The target was Excinuclease ABC subunit C from unclassified Candidatus Dependentiae, possibly a single domain of it.

Target sequence: MLEFYVYILECKDGSYYTGQTDNIEARISMHKQGLITTCYTYTRLPVKVVHVSTFASRAEAIGAEQQIKGWSRKKKEAFIKENFDLLQKLSNAKNNAKNKLKL

Starting antibody Fv, with the heavy chain (HC) and light chain (LC) each numbered sequentially: VH: QVHLVQSGSELKKPGASVKVSCKASGYSFFKHPMKWVRQAPGQGLEWMGWISALRGSSAYAQGFTGRFVFSLDTSVDTAFLEISSLKTEDTGIYYCATSIATISEDEPTEFLRRDVWGRGTLVTVSS VL: QSVLTQPPSASGTPGQSVNISCSGSSSIIGKNYVYWYQQLPGTAPKLLIYRDDKRPSGVPDRFSGSKSDTSASLAISGLRSEDEADYYCATGDESKNRVLFGGGTKLTVL

Predicted starting complex, target first:
Amino acid sequence: MLEFYVYILECKDGSYYTGQTDNIEARISMHKQGLITTCYTYTRLPVKVVHVSTFASRAEAIGAEQQIKGWSRKKKEAFIKENFDLLQKLSNAKNNAKNKLKL
Amino acid sequence: QVHLVQSGSELKKPGASVKVSCKASGYSFFKHPMKWVRQAPGQGLEWMGWISALRGSSAYAQGFTGRFVFSLDTSVDTAFLEISSLKTEDTGIYYCATSIATISEDEPTEFLRRDVWGRGTLVTVSS
Amino acid sequence: QSVLTQPPSASGTPGQSVNISCSGSSSIIGKNYVYWYQQLPGTAPKLLIYRDDKRPSGVPDRFSGSKSDTSASLAISGLRSEDEADYYCATGDESKNRVLFGGGTKLTVL
């Protein structure tokens, strides 16, 4: 089945980088080897992978990447640690419309 | 261990409704979309679509945009497929499936991919 | 009619090799990863090959995948009676946000 990925890297300075790809092994290797010289991570090596998720379409992976990039550090950390109750609380506190899905 | 446990077989009459469940365990249900696949008796696999908790979104393949509804209950890590106004041609096995990817940063660094399917739920629609 | 075309059947004898083809277009197979699934009688599909030629953990190396711009092939060497199953190729169709399955190939081991 189609697989697209979103990943989060923790950089040397403790900041997070969120990216998406359809070939996660190659993309992570490129970051770790410093082969993406114009990327945020290049000047913040070494990096480690703290999150990977899968998606059924490229558009979903791109949307998830942008959604996660827009999260506060607290939301990203809740997500990375799989504290989905806290993630839901932090999302609801932002005056989100009542949604059809619970977190 | 990663598992998808589907509800038992259903025997229905035309015009009724059915709700198939798919309970996930052993992975982050929120992080990975649930996919649905149909197989009519003696036939091949047919893509139905998917639902994502993270994105709050779903998509249905052509032919499944009417009477078929995907839903989630993240409090119990369960996905649902509801089929309304059942027809005899809805008879088949309905699978839930997901793809899981993790990276271990332990030595050695490893990429772990799992393709996980439920056993399927047989829905029989006959008068 | 399936966008991905497979022969409806294939056969071989124990110890031999068999190839199962999956034909499509360059806009589908040439641009998307190909997956292969095995379905033993009465069971759920099991992934054999992902991203054209990768084997998941637990899949023996006698199963291999390859592809060209318009077709893909599943090769099974050292054929065993337990390989008697239906085999499906699958690929994405990003233009229509869907997954395509081939029609399936019933492999008989004689």

Every structure and every shift in binding described here is a prediction, not a measurement.

## Trial 1: HC 105 and LC 92

With HC E105→I/LC G92→L, the modelled interface deteriorated, and the starting design remained the reference. HC E105 had formed a salt bridge with target K32, rested against target K48 and hydrogen-bonded to the backbone of target V49. Isoleucine, with no charge or polar group, kept none of this. LC L92 gained contact with target L2 and F4, but either change could have caused the decline.

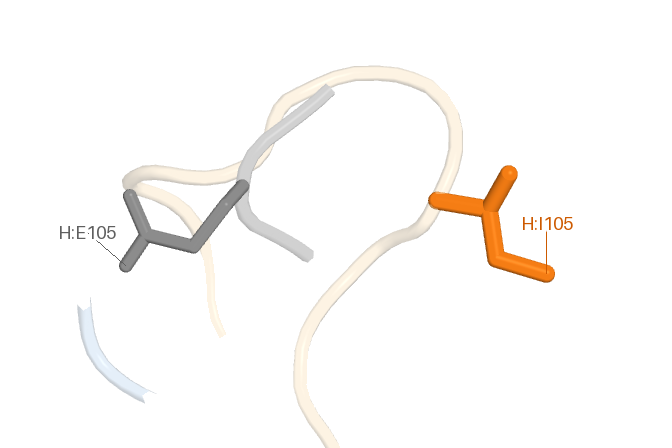
HC E105→I, with the old binder overlaid on the new pose and no target residue near enough to draw; close-ups show old side chains in gray, new ones in orange and target residues in blue. Each close-up shows one of several predicted models, with close polar atoms joined by dashes; only those that persist from model to model count as bonds in the text.

## Trial 2: HC 105 and LC 35

HC E105→R/LC Y35→L was predicted to be tolerated, and the reference stayed. Arginine also gave up the glutamate's contacts, so their loss alone probably did not explain the previous trial. LC L35 still lay against target M1, though it lacked the hydroxyl with which tyrosine had bonded to that residue's backbone. HC F111 picked up target V52.

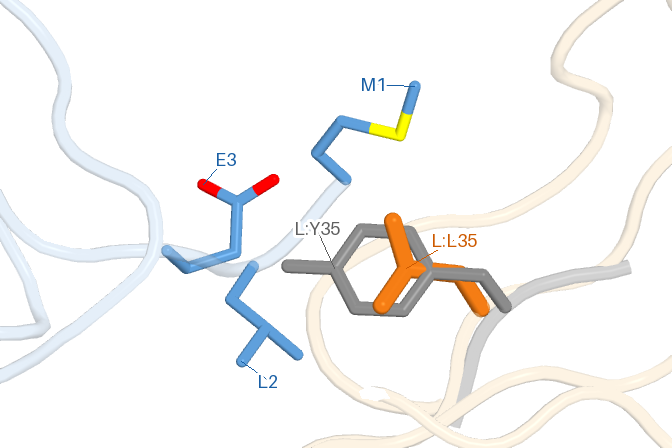
LC Y35→L beside target M1, L2 and E3.

## Trial 3: HC 28 and LC 51

HC S28→L/LC R51→P was predicted to be damaging and was discarded. HC L28 leaned on target E82, which serine had only grazed. LC R51 had supplied a hydrogen bond to target Y5 and a salt bridge to target E25, whereas proline made no lasting contact. Proline also restricts the backbone and may have strained this loop, although its effect was not isolated.

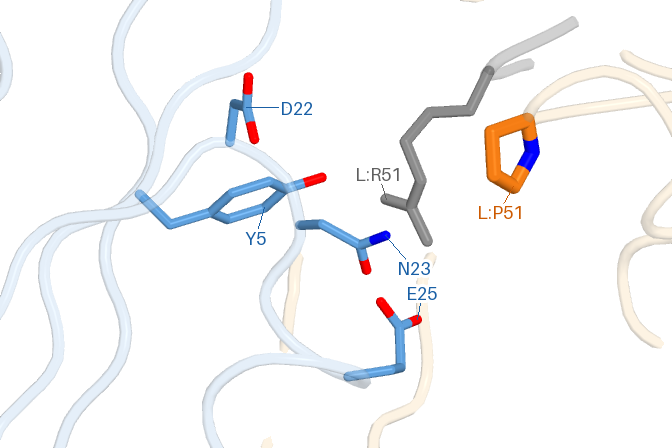
LC R51→P with target Y5, D22, N23 and E25.

## Trial 4: HC 30 and LC 51

The modelled interface held level after HC F30→L/LC R51→E, leaving the reference in place. HC F30 had sat against target F79, F84 and L103; the smaller leucine retained only F84. LC E51 lost the arginine's bonds, and LC Y33 parted from target D22. Since even charge reversal was accommodated, the earlier setback more likely involved proline itself or its companion change than the missing salt bridge.

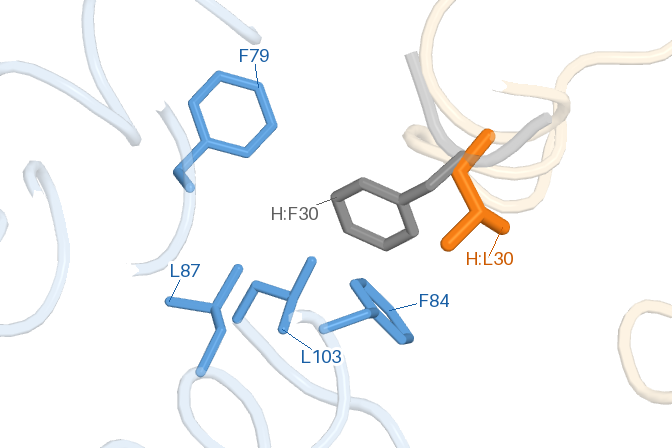
HC F30→L near target F79, F84, L87 and L103.

## Trial 5: HC 56 and 109

HC G56→S/T109→A was predicted to be neutral and was not kept. HC G56 had no stable partner, and serine merely brushed target K100. At HC 109, both threonine and alanine only skimmed target K32. Small side chains at the rim seemed to have little to gain or lose, though HC K35 did drop its hydrogen bond to the target L2 backbone.

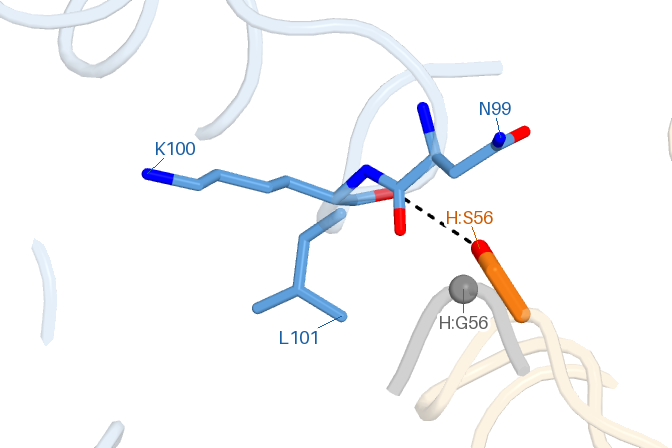
HC G56→S near target N99, K100 and L101.

## Trial 6: HC 56 and 111

Under HC G56→P/F111→D the modelled interface deteriorated, so the pair was dropped. HC F111 had covered target I24 and E25. Aspartate, a poor match for either a hydrophobic or an acidic neighbour, engaged neither. HC P56 reached target L101 and L103, but the adjacent HC R55 lost target F55 and its hydrogen bond to target Q67. Both the missing ring and a stiffened loop were plausible causes.

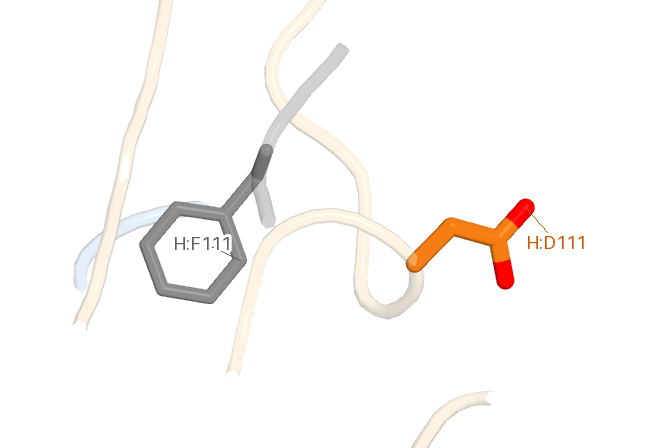
HC F111→D, with the old binder overlaid on the new pose and no target residue near enough to draw.

## Trial 7: HC 31 and 113

HC K31→R/R113→K left predicted binding about where it was, and the reference stood. Both swaps preserved positive charge, and the salt bridges survived: HC 31 to target E82 and HC 113 to target E3. HC R31 added hydrogen bonds to the backbone of target T54, F79 and I80, while giving up the lysine's packing against target F79 and F84. The exchange appeared to be even.

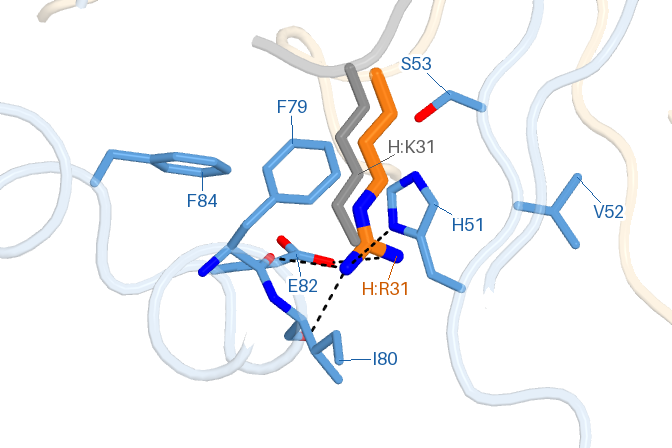
HC K31→R among target H51, V52, S53, F79, I80, E82 and F84.

## Trial 8: HC 30 and 35

HC F30→E/K35→R was tolerated in the prediction, without being preferred to the reference. HC E30, like leucine before it, touched only target F84, suggesting that the aromatic ring was dispensable. HC R35 kept the lysine's contact with target M1 and its bond to the target L2 backbone, and extended to target A56. Farther away, HC E105 lost its polar contacts.

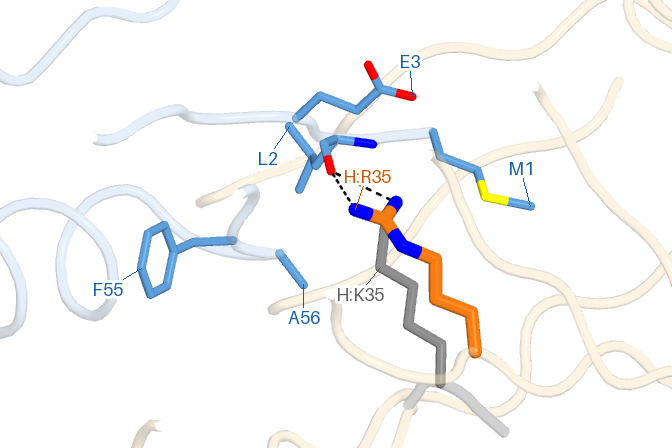
HC K35→R with target M1, L2, E3, F55 and A56.

## Trial 9: HC 30 and 56

HC F30→L/G56→R made no clear difference to the modelled interface and was set aside. HC L30 again held only target F84, and HC R56 hovered at the edge of target L101, K102 and L103. HC F111 gained target I28, while HC E105 disengaged. With serine and arginine both accepted, HC 56 seemed to have no strict need for glycine.

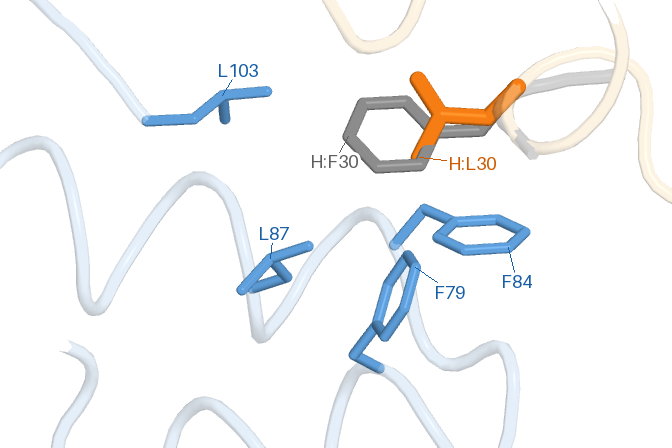
HC F30→L alongside target F79, F84, L87 and L103.

## Trial 10: HC 103 and LC 94

HC I103→F/LC E94→Q was predicted to be tolerated, and the reference was retained. The phenylalanine kept the isoleucine's contacts with target V49 and V52 and spread onto target I24 and I28, as suits a large nonpolar ring. LC Q94 stayed against target F4 but, being uncharged, lost the salt bridge to target R58. A gain and a loss may have cancelled, or both may have mattered little.

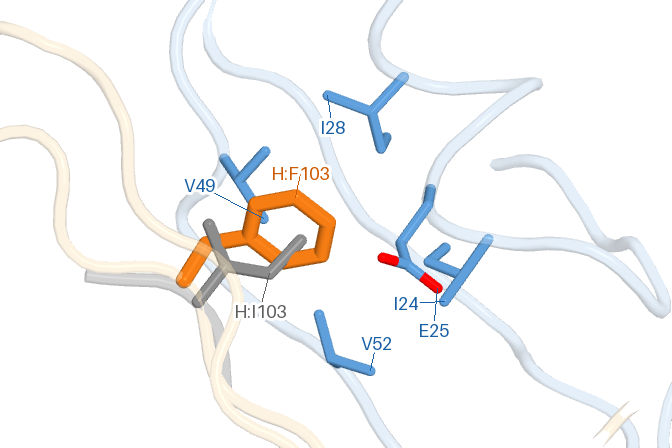
HC I103→F with target I24, E25, I28, V49 and V52.

## Trial 11: HC 35 and LC 33

With HC K35→Y/LC Y33→S, the modelled interface was essentially as good as before, and neither change was adopted. HC Y35 lay against target M1 and A56 without the lysine's bond to the target L2 backbone. The short LC S33 could not replace tyrosine against target D22. LC Y35 gained a hydrogen bond to target E3, so the target's N-terminus seemed able to settle in more than one way.

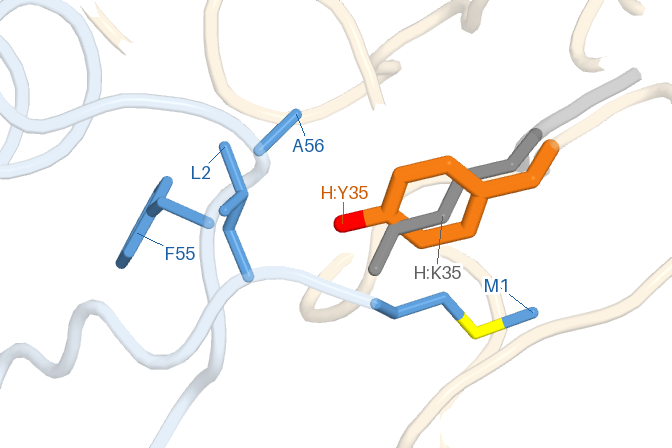
HC K35→Y beside target M1, L2, F55 and A56.

## Trial 12: HC 28 and 105

Predicted binding was steady after HC S28→H/E105→S, and the reference did not move. Histidine reached farther than serine, hydrogen-bonding to target E82 and touching target F84. Nearby, however, HC K31 lost its packing against E82 and its bond to target H51, perhaps offsetting the gain. HC S105 had no stable partner, again suggesting that the glutamate was optional.

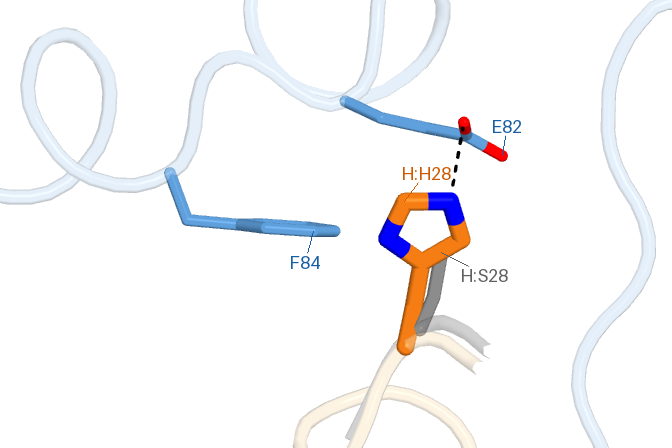
HC S28→H next to target E82 and F84.

## Trial 13: HC 100 and 113

HC I100→P/R113→V was computed to be neutral and was not carried forward. Neither residue at HC 100 engaged the target. Valine at HC 113 removed the salt bridge to target E3, but HC K35 formed one instead. A neighbouring positive charge may thus have covered for the lost arginine.

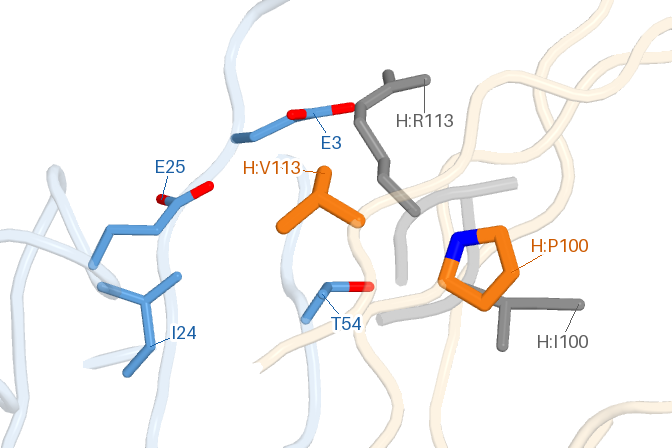
HC R113→V/I100→P with target E3, I24, E25 and T54.

## Trial 14: HC 54 and 112

HC L54→F/L112→V improved the modelled interface and became the new reference. HC L54 had touched target F55 and F79. Phenylalanine kept both and also reached target A64, I68 and W71, filling more of a hydrophobic, aromatic-rich patch. HC 112 had no stable contact before or after. The ring was the more visible explanation, but valine could have acted through the shape of CDR-H3, where HC I103 gained target H51 and HC A101 left target Y5.

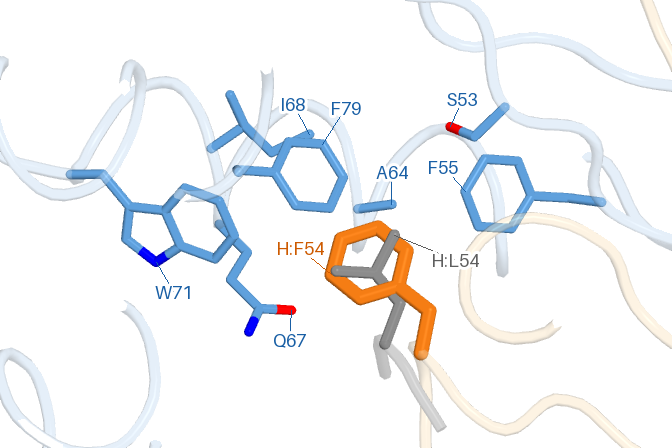
HC L54→F among target S53, F55, A64, Q67, I68, W71 and F79.

## Trial 15: HC 32 and LC 51

On the new reference, HC H32→K/LC R51→N was predicted to be tolerated but was not retained. HC H32 had rested on target S53 and T54 and hydrogen-bonded to the latter; lysine only grazed T54. LC N51 gave up the arginine's bonds to target N23 and E25. Salt bridges from HC K35 to target E3 and from HC E105 to target K32 may have compensated.

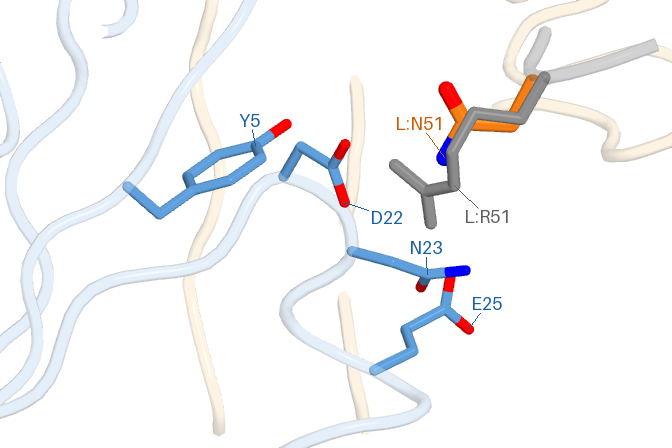
LC R51→N with target Y5, D22, N23 and E25.

## Trial 16: HC 108 and 110

HC P108→N/E110→V was predicted to be advantageous, and both changes entered the reference. Neither original residue had held the target. HC N108 now hydrogen-bonded to target K32, and HC V110 nestled against target I24 and V52, a surface better suited to valine than to a carboxylate. HC E107 gained target K48 and paired its backbone with that of target V49, and HC V112 met target Y5. This suggested a better-seated CDR-H3, although HC K31 lost some contacts.

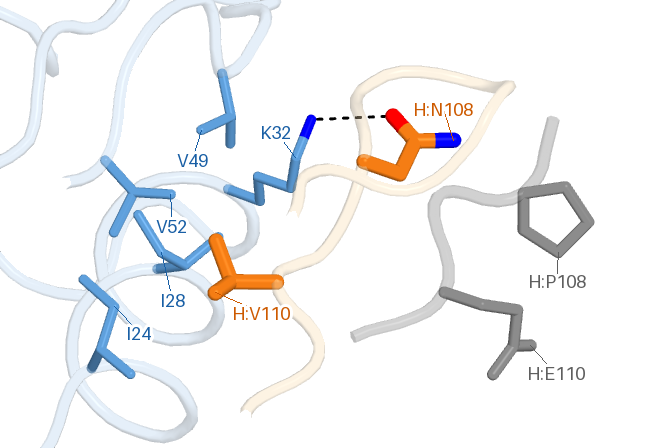
HC E110→V/P108→N, with the old binder overlaid on the new pose, near target I24, I28, K32, V49 and V52.

## Trial 17: HC 54 and LC 35

The modelled interface was little altered by HC F54→N/LC Y35→D, and the reference was kept. Of the phenylalanine's hydrophobic patch, HC N54 touched only target F55. LC D35 still bonded to the target M1 backbone but lost target E3, which exchanged HC R114 for HC K35 and S99 as partners. The contacts did not readily explain so mild a result, which cautioned against crediting the earlier gain to HC F54 alone.

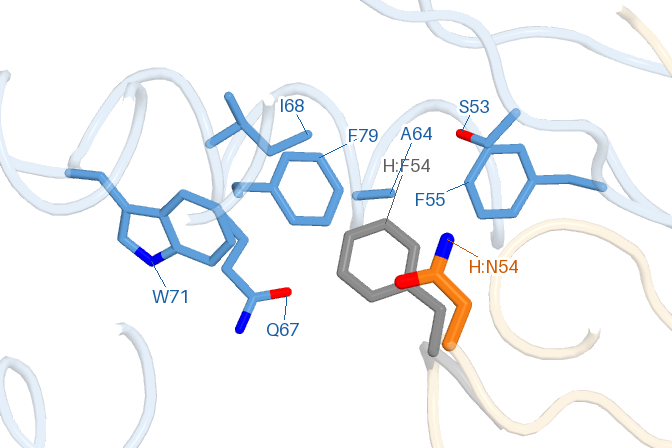
HC F54→N among target S53, F55, A64, Q67, I68, W71 and F79.

## Trial 18: HC 28 and 108

HC S28→K/N108→S was predicted to be neutral and did not replace the reference. HC K28 lay against target E82 without forming a salt bridge. The shorter HC S108 lost the hydrogen bond to target K32. That bond therefore seemed inessential; removing proline, or adding HC V110, may have mattered more.

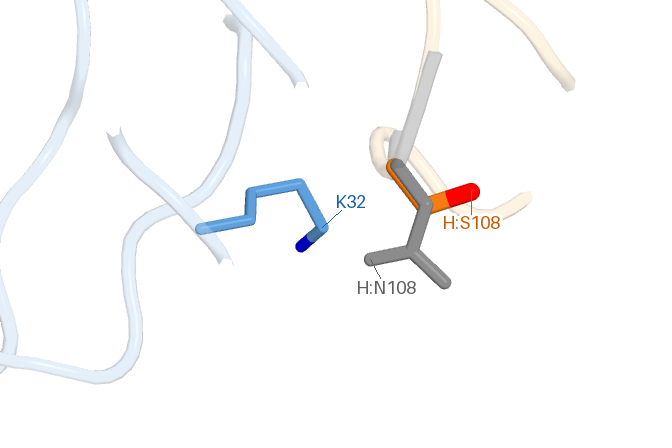
HC N108→S beside target K32.

## What the predictions favor

The best design came from trial 16 and carried HC L54→F/P108→N/E110→V/L112→V. It was predicted to be far better than the starting design, with a confidently modelled interface.

Final sequence: VH: QVHLVQSGSELKKPGASVKVSCKASGYSFFKHPMKWVRQAPGQGLEWMGWISAFRGSSAYAQGFTGRFVFSLDTSVDTAFLEISSLKTEDTGIYYCATSIATISEDENTVFVRRDVWGRGTLVTVSS VL: QSVLTQPPSASGTPGQSVNISCSGSSSIIGKNYVYWYQQLPGTAPKLLIYRDDKRPSGVPDRFSGSKSDTSASLAISGLRSEDEADYYCATGDESKNRVLFGGGTKLTVL

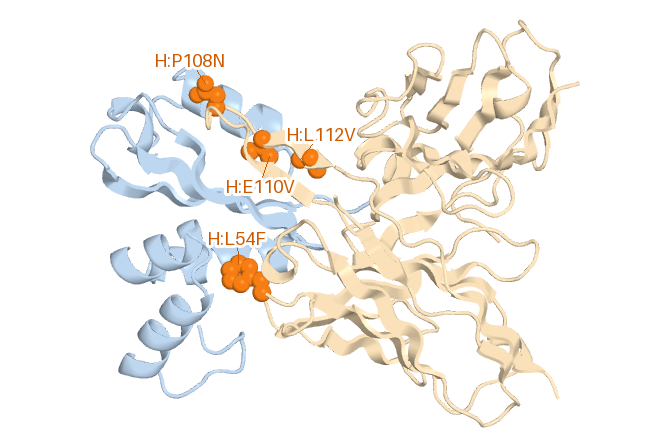
The final complex, with the target in pale blue, the binder in pale orange and side chains that differ from the start as orange spheres.

The predictions favored nonpolar coverage of two target surfaces. One, formed by target F55, A64, I68, W71 and F79, accommodated HC F54, although asparagine was tolerated there. The other, around target Y5, I24, V49 and V52, took HC A101, I103, V110 and V112, supported by backbone pairing from HC E107 and a small polar residue at HC 108. Because the advantageous changes came in pairs, none earned sole credit.

Complementary charges surrounded these surfaces: HC K31 faced target E82, HC R55 faced target E60, HC R114 and LC R51 faced target E3 and E25, and LC E94 faced target R58. HC W47, HC W117 and LC Y35 enclosed target M1. Several salt bridges could be lost or added with little predicted effect, while HC R55 and the tryptophans were never varied.

The combinations predicted to be damaging were HC G56→P/F111→D, HC S28→L/LC R51→P and HC E105→I/LC G92→L. They suggested caution with proline in either CDR2, with an acidic side chain at HC 111, and with bulk at LC 92. Overall, the predictions favored extending hydrophobic contact while letting the loops keep their fit.